# Reshaping an antibody against a grapevine TIR domain

The surface this antibody covers is a mostly helical patch on a TIR domain-containing protein from Vitis vinifera. Two helical stretches present a mixture of hydrophobic and charged side chains, with loops along the edge.

Target sequence: MDDQLRRGQEISPALVKAIEESRFSVIVFSKNYASSTWCLEELVKIIDCTMAMGHAALPVFYNMDPSHVRKQTGSFAQAFAKHEEVYKEQMEKVIKWRVALTEAANISGWDSRARHGVTMPRYPWTDGPEYITQCPI

Starting antibody Fv: VH: QVQLKESGPGLVAPSQSLSITCTVSGFSLLSSTIHWVRQPPGKGLEWLGVIAFSGSTYYNSALMSRLSINRDNSKSQVFLKLNSLQTDDTAIYYCARERISSPNRLDYWGQGTLVTVSA VL: DIQMTQSPASLSASVGETVTITCRASENVYSNVAWYQHKQGKSPQLLVYNADSLDEGVPSRFSGSGSGTQFSLKINSLQPEDFGSYYCQHSFRPPRTFGGGTKLEIK

In silico complex, binder last:
Amino acid sequence: MDDQLRRGQEISPALVKAIEESRFSVIVFSKNYASSTWCLEELVKIIDCTMAMGHAALPVFYNMDPSHVRKQTGSFAQAFAKHEEVYKEQMEKVIKWRVALTEAANISGWDSRARHGVTMPRYPWTDGPEYITQCPI
Amino acid sequence: QVQLKESGPGLVAPSQSLSITCTVSGFSLLSSTIHWVRQPPGKGLEWLGVIAFSGSTYYNSALMSRLSINRDNSKSQVFLKLNSLQTDDTAIYYCARERISSPNRLDYWGQGTLVTVSA
Amino acid sequence: DIQMTQSPASLSASVGETVTITCRASENVYSNVAWYQHKQGKSPQLLVYNADSLDEGVPSRFSGSGSGTQFSLKINSLQPEDFGSYYCQHSFRPPRTFGGGTKLEIK
């Protein structure tokens, strides 16, 4: 196992600035999303910006039931069982990841699944720079 | 029952520092954002700053050189510190909650604590 | 920073009248505006969020409207308990500025 994945590598200051300077963030959830602690840290920053700075977020569920993201079930349950073991001395970090996933699945009221296509956002859009998740599918 | 309660020093001398504690109950700081707002006598509400669920802070630009917000999640407490006090820092200080699941609104406020900055 | 210009600063009205308070943002804040009622000696209370959504328990005589840079709070058929101060606040980005307030007094 890569030690960087186990330790929850932080996103770079340049990436933090890019998220903060955007008005709108695209997040793509897939089966293996929650196994990457870097992706979870990116998500925490995106959700921070939607809460504290009024940014919009557009979650896209790629071949994935949104309830699995919201409740951390399925492949996410396995990922979090490992995170709770690896990060038992830093459980606040694991809790923040779970909260961010739950809020991403709920924040816009989006209801989309791959077999039904991508649901359009219900937010008013802004003219402004977008941030697209750097997490691979 | 969601509650927020501010506890402050009451009277403070100019040039000193102000410390106010917001104690919360009925909800988790890990799922909420806590805002600080003040109202000087005879004036309107002034937003001071916020500590997000992640622990990140954002401050009113006019105050950011003097202001810090911290928290202790295990004690359910949020702390406001304002340095280099002036008499125009006299105000009622409030803490208020914004839920991550219900954003863009301060749904519960503390009762407020009056801080008077006087020689 | 985004400025919220609220008007009028003060308003006198009688019970049963309808009043409108306005708030203008210096930049597009979309629908990210809330309205609070603040009575002397009490904490502020949320009335409206997201420009036009009424908070739970708020009487239906209150309504909010607007988007972009222009916002209004309307109070139909004023009741004695409605007198006090009203504030708009945007939530688009920090600082989350309040309007200057409107003091609603009995005529």
């Amino acid at each position: 196992m890569d030690d960087q994945l186990r330790r929850g590598q932080e996103i770079s200051p340049a990436l933090v600035k890019a998220i903060e300077e955007s008005r709108f963030s695209v997040i793509v959830f897939s089966k293996n999303y929650a196994s990457s602690t870097w992706c979870l840290e990116e998500l925490v920053k995106i959700i921070d910006c939607t809460m504290a700075m009024g940014h919009a977020a557009l979650p896209v569920f790629y071949n994935m039931d949104p309830s699995h993201v919201r409740k951390q079930t399925g492949s996410f349950a396995q990922a979090f069982a490992k995170h709770e073991e690896v990060y038992k001395e830093q459980m606040e970090k694991v809790i923040k990841w779970r909260v961010a996933l739950t809020e991403a699945a709920n924040i816009s009221g989006w209801d989309s699944r791959a077999r039904h296509g991508v649901t359009m956002p219900r937010y008013p859009w802004t003219d402004g720079p977008e941030y697209i998740t750097q997490c691979p599918i | 029952q969601v509650q927020l309660k501010e506890s402050g020093p009451g009277l403070v001398a100019p040039s000193q520092s102000l410390s106010i504690t917001c104690t919360v109950s009925g909800f988790s700081l890990l799922s909420s954002t806590i805002h600080w707002v003040r109202q000087p006598p005879g004036k309107g509400l002034e937003w001071l700053g916020v500590i997000a669920f992640s622990g990140s802070t954002y401050y009113n630009s006019a105050l950011m050189s003097r202001l810090s917000i911290n928290r202790d999640n295990s004690k359910s407490q949020v702390f406001l510190k304002l340095n280099s006090l002036q008499t125009d820092d006299t105000a009622i200080y409030y803490c208020a909650r914004e839920r991550i699941s219900s954003p863009n609104r301060l749904d519960y406020w503390g009762q407020g604590t009056l801080v008077t900055v006087s020689a | 920073d985004i400025q919220m210009t609220q008007s009028p600063a003060s308003l006198s009205a009688s019970v049963g009248e309808t009043v409108t308070i306005t708030c203008r943002a210096s930049e597009n804040v979309y629908s990210n505006v809330a309205w609070y009622q603040h009575k002397q000696g009490k904490s502020p209370q949320l009335l409206v969020y997201n420009a036009d959504s009424l908070d739970e328990g708020v009487p239906s005589r209150f309504s909010g409207s607007g988007s972009g840079t222009q916002f209004s709070l309307k109070i139909n058929s004023l009741q004695p308990e409605d007198f006090g101060s009203y504030y708009c606040q945007h939530s688009f980005r920090p600082p989350r500025t309040f309007g200057g307030g409107t003091k609603l007094e009995i005529k």

The prefixes H: and L: mark the antibody's heavy and light chains, and unprefixed residues belong to the target. Numbering is sequential along each chain. All structures and binding changes here are computed predictions, not measurements.

## Step 1. H:Pro103Tyr and L:Phe92Gln

H:Pro103 in CDR-H3 rests on Met51, while L:Phe92 in CDR-L3 lies against Arg23 and shares a backbone hydrogen bond with Gly54. What happens when they become tyrosine and glutamine?

Result: Predicted binding is stronger, and this design becomes the current lead. The tyrosine reaches Thr50 and Ile107, the glutamine only grazes the target, and H:Phe53 gains Ala100. The broader ring at H:103 may help, but neither swap can be credited alone.

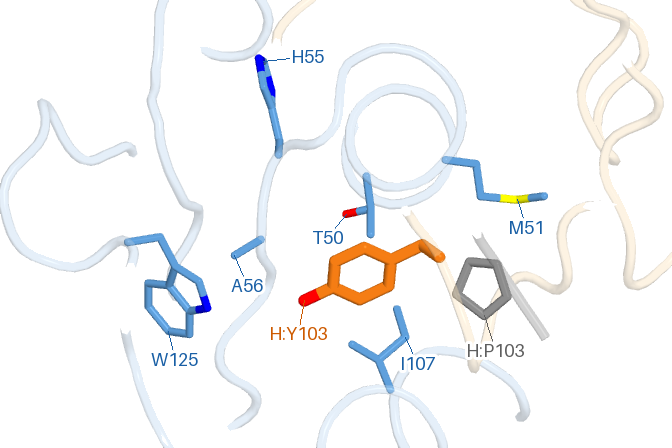
H:Pro103Tyr near Thr50, Met51 and Ile107, with the old side chain gray, the new one orange and target residues blue. The close-ups each come from a single predicted structure, whose polar contacts are dashed; the text follows the consensus of the predictions, so the two can differ.

## Step 2. H:Ser32Tyr

H:Ser32 in CDR-H1 just brushes Met51. What does a much larger tyrosine do here?

Result: Predicted affinity stays about level, so the swap is dropped. The ring finds no lasting partner, which suggests that its extra bulk goes unused.

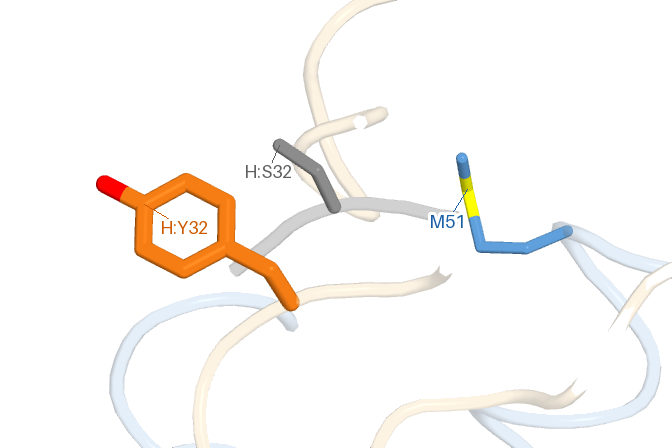
H:Ser32Tyr with the target's Met51.

## Step 3. L:Ser53Glu

L:Ser53 in CDR-L2 has no stable contact with the target. Does giving it a negative charge matter?

Result: The modelled interaction is essentially unchanged, and serine stays. Glutamate also fails to engage the target, probably because this position lies outside the working interface.

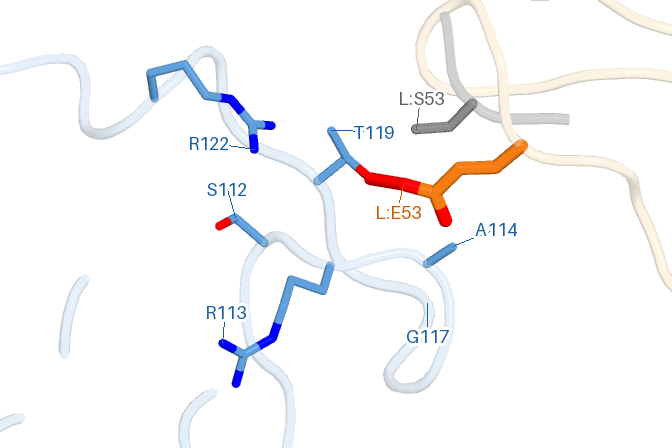
L:Ser53Glu with Arg113, Thr119 and Arg122.

## Step 4. H:Ile100Leu and H:Tyr103Pro

In CDR-H3, H:Ile100 sits against Ile47, Met51 and Glu103, and H:Tyr103 against Thr50 and Ile107. What if the first becomes leucine and the second returns to proline?

Result: Predicted binding is about the same, and the current lead stands. Leucine keeps its isomer's partners, while proline only skims Met51. The tyrosine thus seems dispensable, although new hydrogen bonds from H:Asn73 to Glu92 and from the H:Ser101 backbone to Glu103 may offset its loss.

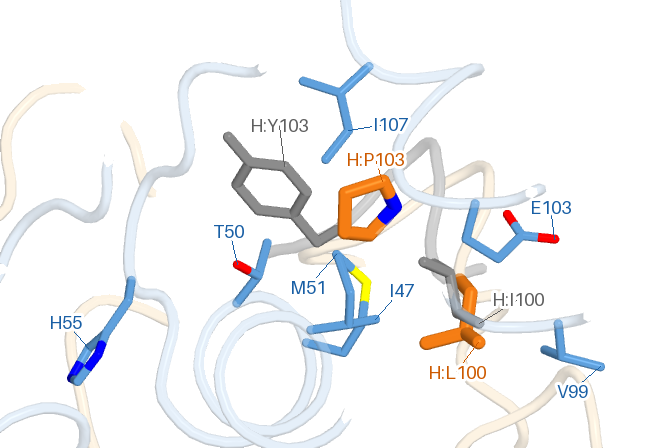
H:Ile100Leu and H:Tyr103Pro with Ile47, Thr50, Met51, Glu103 and Ile107.

## Step 5. H:Phe53Met

H:Phe53 in CDR-H2 nestles among Val44, Ile47, Val99 and Ala100. How does methionine, another hydrophobic residue, fare there?

Result: The swap is expected to hurt and is not kept. Methionine retains Val44 and Ala100 but loses Ile47 and Val99, and H:Ser56 loses its hydrogen bond to Asp48. A thin, flexible chain probably covers this hydrophobic patch less well than a broad, rigid ring.

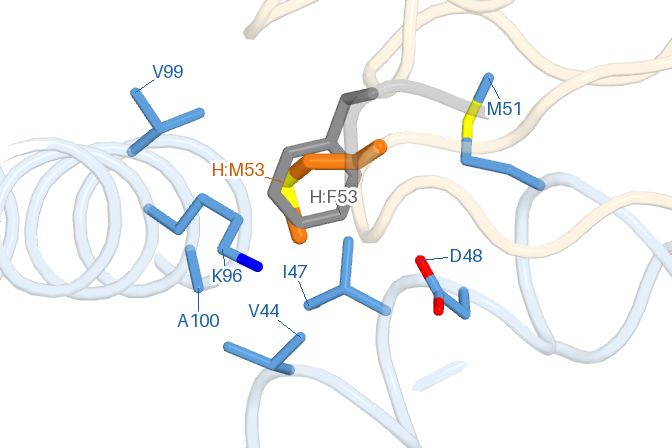
H:Phe53Met among Val44, Ile47, Val99 and Ala100.

## Step 6. H:Phe53Arg and L:Arg93Ile

H:Phe53 occupies that same patch, while L:Arg93 in CDR-L3 lightly touches Met53. What follows from making them arginine and isoleucine?

Result: Predicted affinity falls sharply, and both swaps are discarded. The complex cannot be modelled with confidence, so new contacts are unknown. Burying a charge among hydrophobic side chains is a plausible cause, though the light-chain swap may contribute.

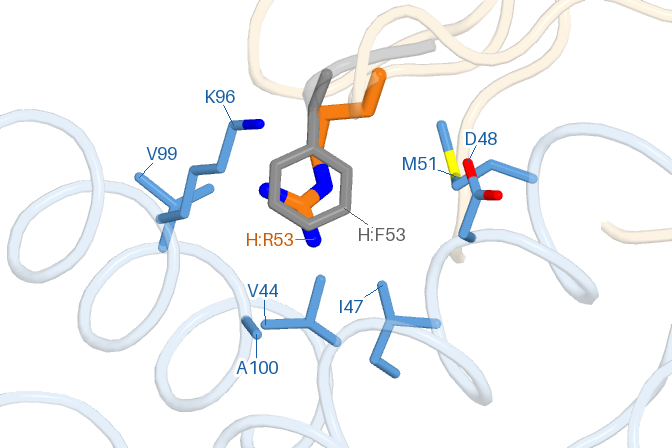
H:Phe53Arg with Val44, Ile47, Asp48 and Val99.

## Step 7. L:Asn32Asp and L:Pro94Thr

L:Asn32 in CDR-L1 grazes Arg23 and Gly54, and L:Pro94 in CDR-L3 leans on Ala52 and Met53. What do aspartate and threonine change?

Result: The modelled interaction gets stronger, and both swaps join the current lead. Aspartate forms a salt bridge with Arg23, while threonine makes only light contact with Ala52 and Met53. The heavy chain also picks up contacts with Ile95, Lys96 and Val99. The gain could come from the charge pairing or from a subtle resettling of the antibody.

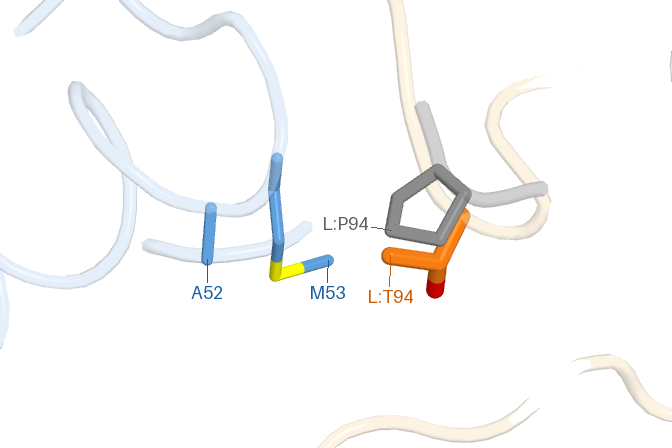
L:Pro94Thr beside Ala52 and Met53.

## Step 8. L:Arg96Met

L:Arg96 in CDR-L3 hydrogen-bonds to the backbone of Met51 and Ala52. What is the effect of an uncharged methionine?

Result: Predicted affinity hardly moves, and arginine remains. Methionine settles against Ala52, so nonpolar contact may roughly make up for the lost hydrogen bonds.

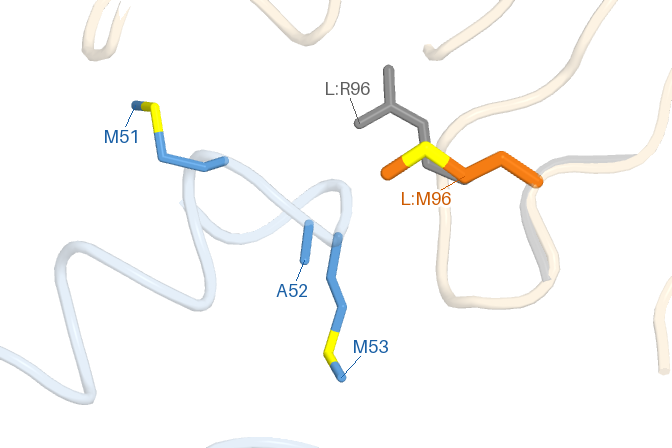
L:Arg96Met by Met51, Ala52 and Met53, with the old binder laid onto the new pose.

## Step 9. H:Ile100Met and H:Asn104Lys

H:Ile100 now touches Met51 and Glu103, and H:Asn104, also in CDR-H3, hydrogen-bonds to the Thr50 backbone. How do methionine and lysine compare?

Result: Predicted affinity rises, and the pair is carried forward. Methionine lies against Val99 and Glu103, whereas lysine has no steady partner, and the salt bridge from L:Asp32 to Arg23 disappears. Methionine's flexibility may suit the helix surface, but the contacts do not clearly explain the gain.

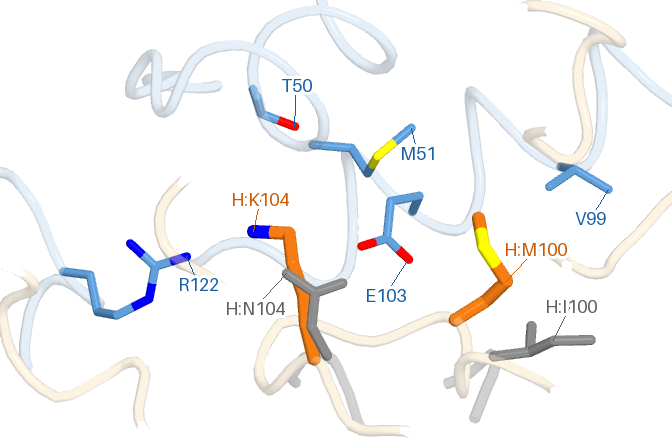
H:Ile100Met and H:Asn104Lys with Thr50, Met51, Val99 and Glu103, the old binder overlaid on the new pose.

## Step 10. H:Ser101Arg and H:Ser102Tyr

In CDR-H3, the backbone of H:Ser101 hydrogen-bonds to Glu103, and H:Ser102 makes no regular contact. What happens when they grow into arginine and tyrosine?

Result: Predicted binding is weaker, so the serines stay. Arginine meets Asn106 but lacks the bond to Glu103, and tyrosine remains unengaged. Added bulk may disturb how the loop sits, though either swap could be responsible.

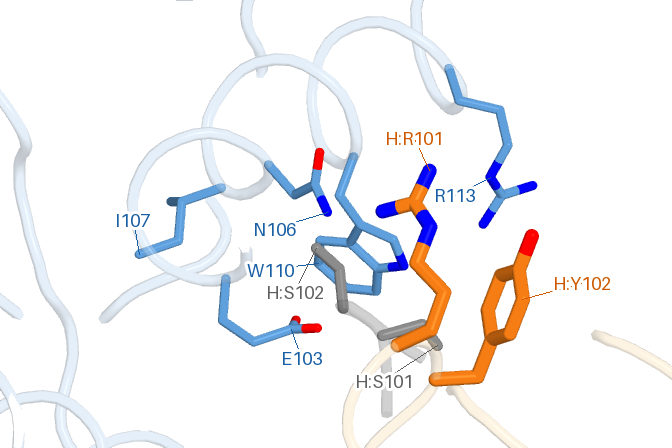
H:Ser101Arg and H:Ser102Tyr with Glu103, Asn106 and Trp110.

## Step 11. L:Gln92Tyr and L:Arg93Lys

L:Gln92 skims Arg23, Met53 and Gly54, while L:Arg93 rests on Met53. How does CDR-L3 respond to tyrosine and lysine?

Result: The modelled interaction gets weaker, and neither swap is adopted. Tyrosine presses against Arg23, while lysine only brushes Arg23 and Met53. Looser contact with Met53 may be the cost. Alternatively, a ring at L:92 may be unfavorable, which would also fit step 1.

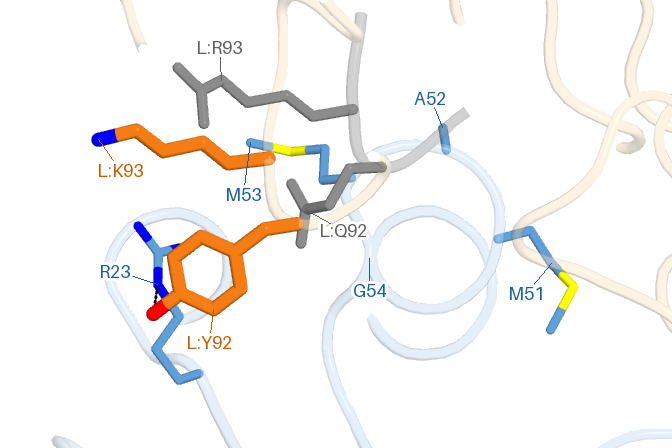
L:Gln92Tyr and L:Arg93Lys with Arg23, Met53 and Gly54.

## Step 12. H:Ala52Leu

H:Ala52 in CDR-H2 scarcely reaches Asp48. What does a longer, branched leucine do?

Result: This swap is expected to help, and it enters the current lead. Leucine fits against Asp48 and Met51, both H:Thr33 and H:Phe53 gain contact with Met51, and H:Lys104 hydrogen-bonds to the Thr50 backbone. Leucine probably fills space that alanine leaves empty, tightening the hydrophobic cluster around Met51.

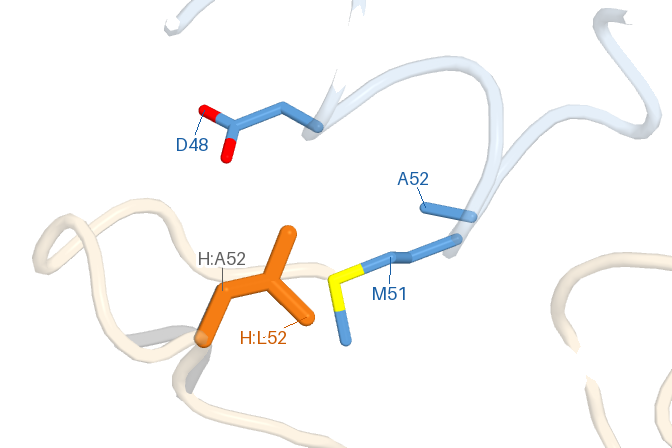
H:Ala52Leu with the target's Asp48, Met51 and Ala52.

## Step 13. H:Ser56Lys and L:Asp52Ile

H:Ser56 in CDR-H2 hydrogen-bonds to Asp48, and L:Asp52 in CDR-L2 has no consistent partner. What comes of swapping in lysine and isoleucine?

Result: Predicted binding shows little change, leaving the current lead in place. Lysine gives up the hydrogen bond and sits near the like-charged Lys45, while isoleucine stays unengaged. These contacts look unfavorable and do not explain the neutral outcome.

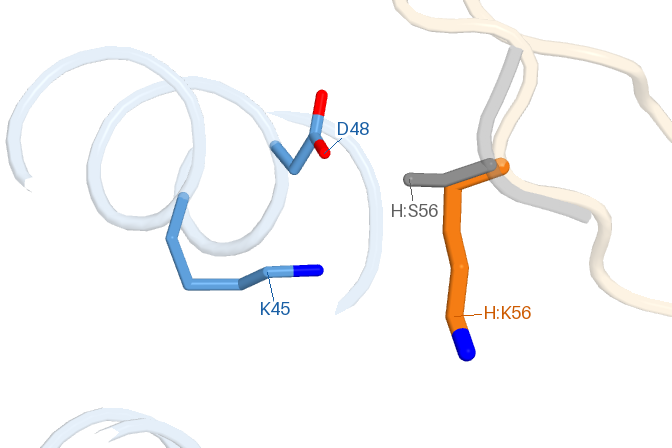
H:Ser56Lys near Lys45 and Asp48.

## Step 14. H:Ser101Gly and H:Ser102Pro

Both serines now graze Glu103, and H:Ser102 also brushes Asn106. What do a flexible glycine and a rigid proline do to CDR-H3?

Result: The modelled interaction holds roughly steady, and the swaps are set aside. The glycine backbone hydrogen-bonds to Glu103, proline makes no lasting contact, and H:Met100 loses Val99. Small gains and losses may cancel.

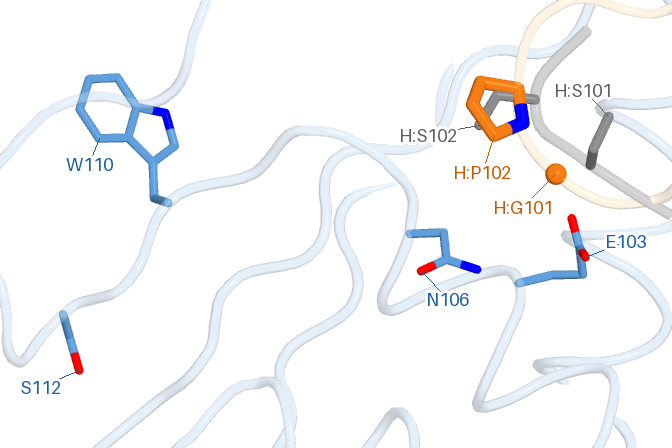
H:Ser101Gly and H:Ser102Pro with Glu103, Asn106 and Trp110.

## Step 15. H:Tyr103His and L:Asp32Asn

In the current lead, neither H:Tyr103 nor L:Asp32 keeps a steady hold on the target. Does changing them to histidine and asparagine matter?

Result: Predicted affinity is much the same, so tyrosine and aspartate remain. Neither replacement engages the target. The contacts these positions make in steps 1 and 7 have already faded, which may be why they tolerate change.

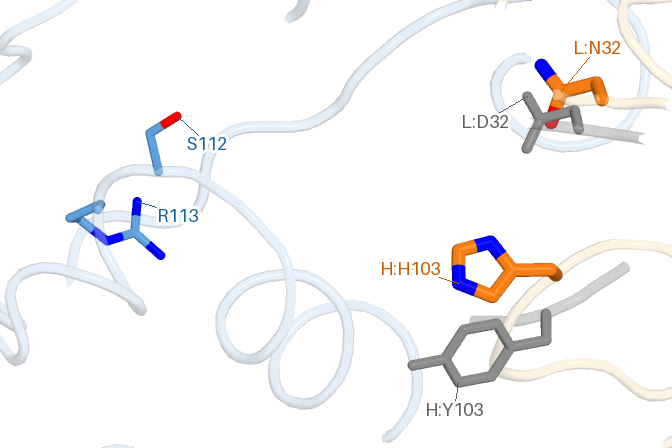
H:Tyr103His and L:Asp32Asn with Ser112 and Arg113.

## Step 16. H:Met100Leu and H:Lys104Phe

H:Met100 lies across Met51, Val99 and Glu103, and H:Lys104 hydrogen-bonds to the Thr50 backbone. How do leucine and phenylalanine fare?

Result: No clear change in binding is predicted, and the current lead is retained. Leucine keeps only Met51, and phenylalanine finds no stable partner. The thinner contacts do not account for the even outcome.

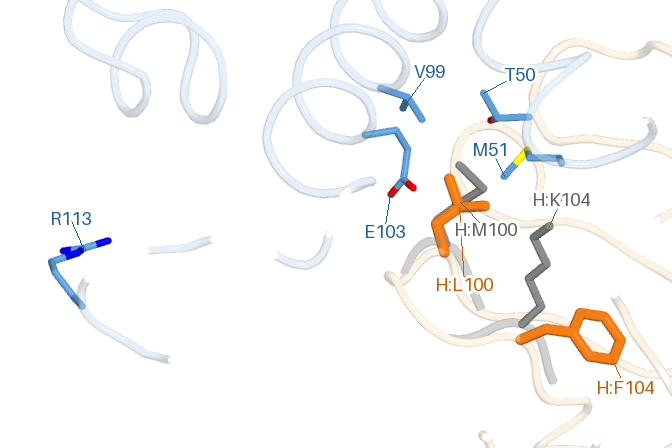
H:Met100Leu and H:Lys104Phe with Thr50, Met51, Val99 and Glu103.

## Which design comes out best?

The design from step 12 is the best overall, with far stronger predicted binding than the start and a confidently modelled interface. It carries H:Ala52Leu, H:Ile100Met, H:Pro103Tyr, H:Asn104Lys, L:Asn32Asp, L:Phe92Gln and L:Pro94Thr.

Final sequence: VH: QVQLKESGPGLVAPSQSLSITCTVSGFSLLSSTIHWVRQPPGKGLEWLGVILFSGSTYYNSALMSRLSINRDNSKSQVFLKLNSLQTDDTAIYYCARERMSSYKRLDYWGQGTLVTVSA VL: DIQMTQSPASLSASVGETVTITCRASENVYSDVAWYQHKQGKSPQLLVYNADSLDEGVPSRFSGSGSGTQFSLKINSLQPEDFGSYYCQHSQRTPRTFGGGTKLEIK

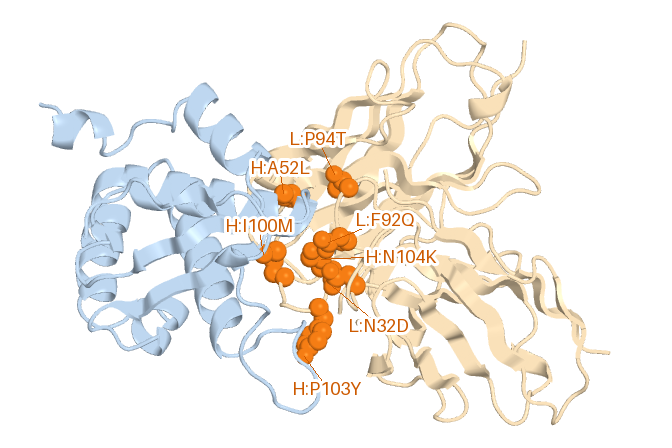
The whole final complex, with the target pale blue, the binder pale orange and side chains that differ from the start as orange spheres.

## What does this target want from a binder?

The predictions favor a hydrophobic center built on CDR-H2, where single swaps give the clearest evidence. An aromatic ring at H:53 covers Ile47, Met51, Lys96, Val99 and Ala100, and leucine at H:52 fills in against Asp48 and Met51. Beside them, H:100 suits a medium-sized hydrophobic side chain, though methionine is not shown to be essential.

Polar contacts surround this center. H:Ser54 and H:Ser56 hydrogen-bond to Asp48, and the framework residue H:Asn73 to Glu92. CDR-L3 holds the target backbone at Gly54, Ala52 and Met51 through L:Gln92, L:Thr94 and L:Arg96, while L:Arg93 covers Met53. Some of this rim is negotiable, since H:56 and L:96 accept replacements with little predicted effect.

The predictions argue against replacing the H:53 ring with a flexible chain and, from a paired swap, especially against a charge there. Other pairs caution against enlarging H:101 and H:102 together, or combining tyrosine at L:92 with lysine at L:93. Bulk or charge that finds no partner, as at H:32 and L:53, is expected to add little.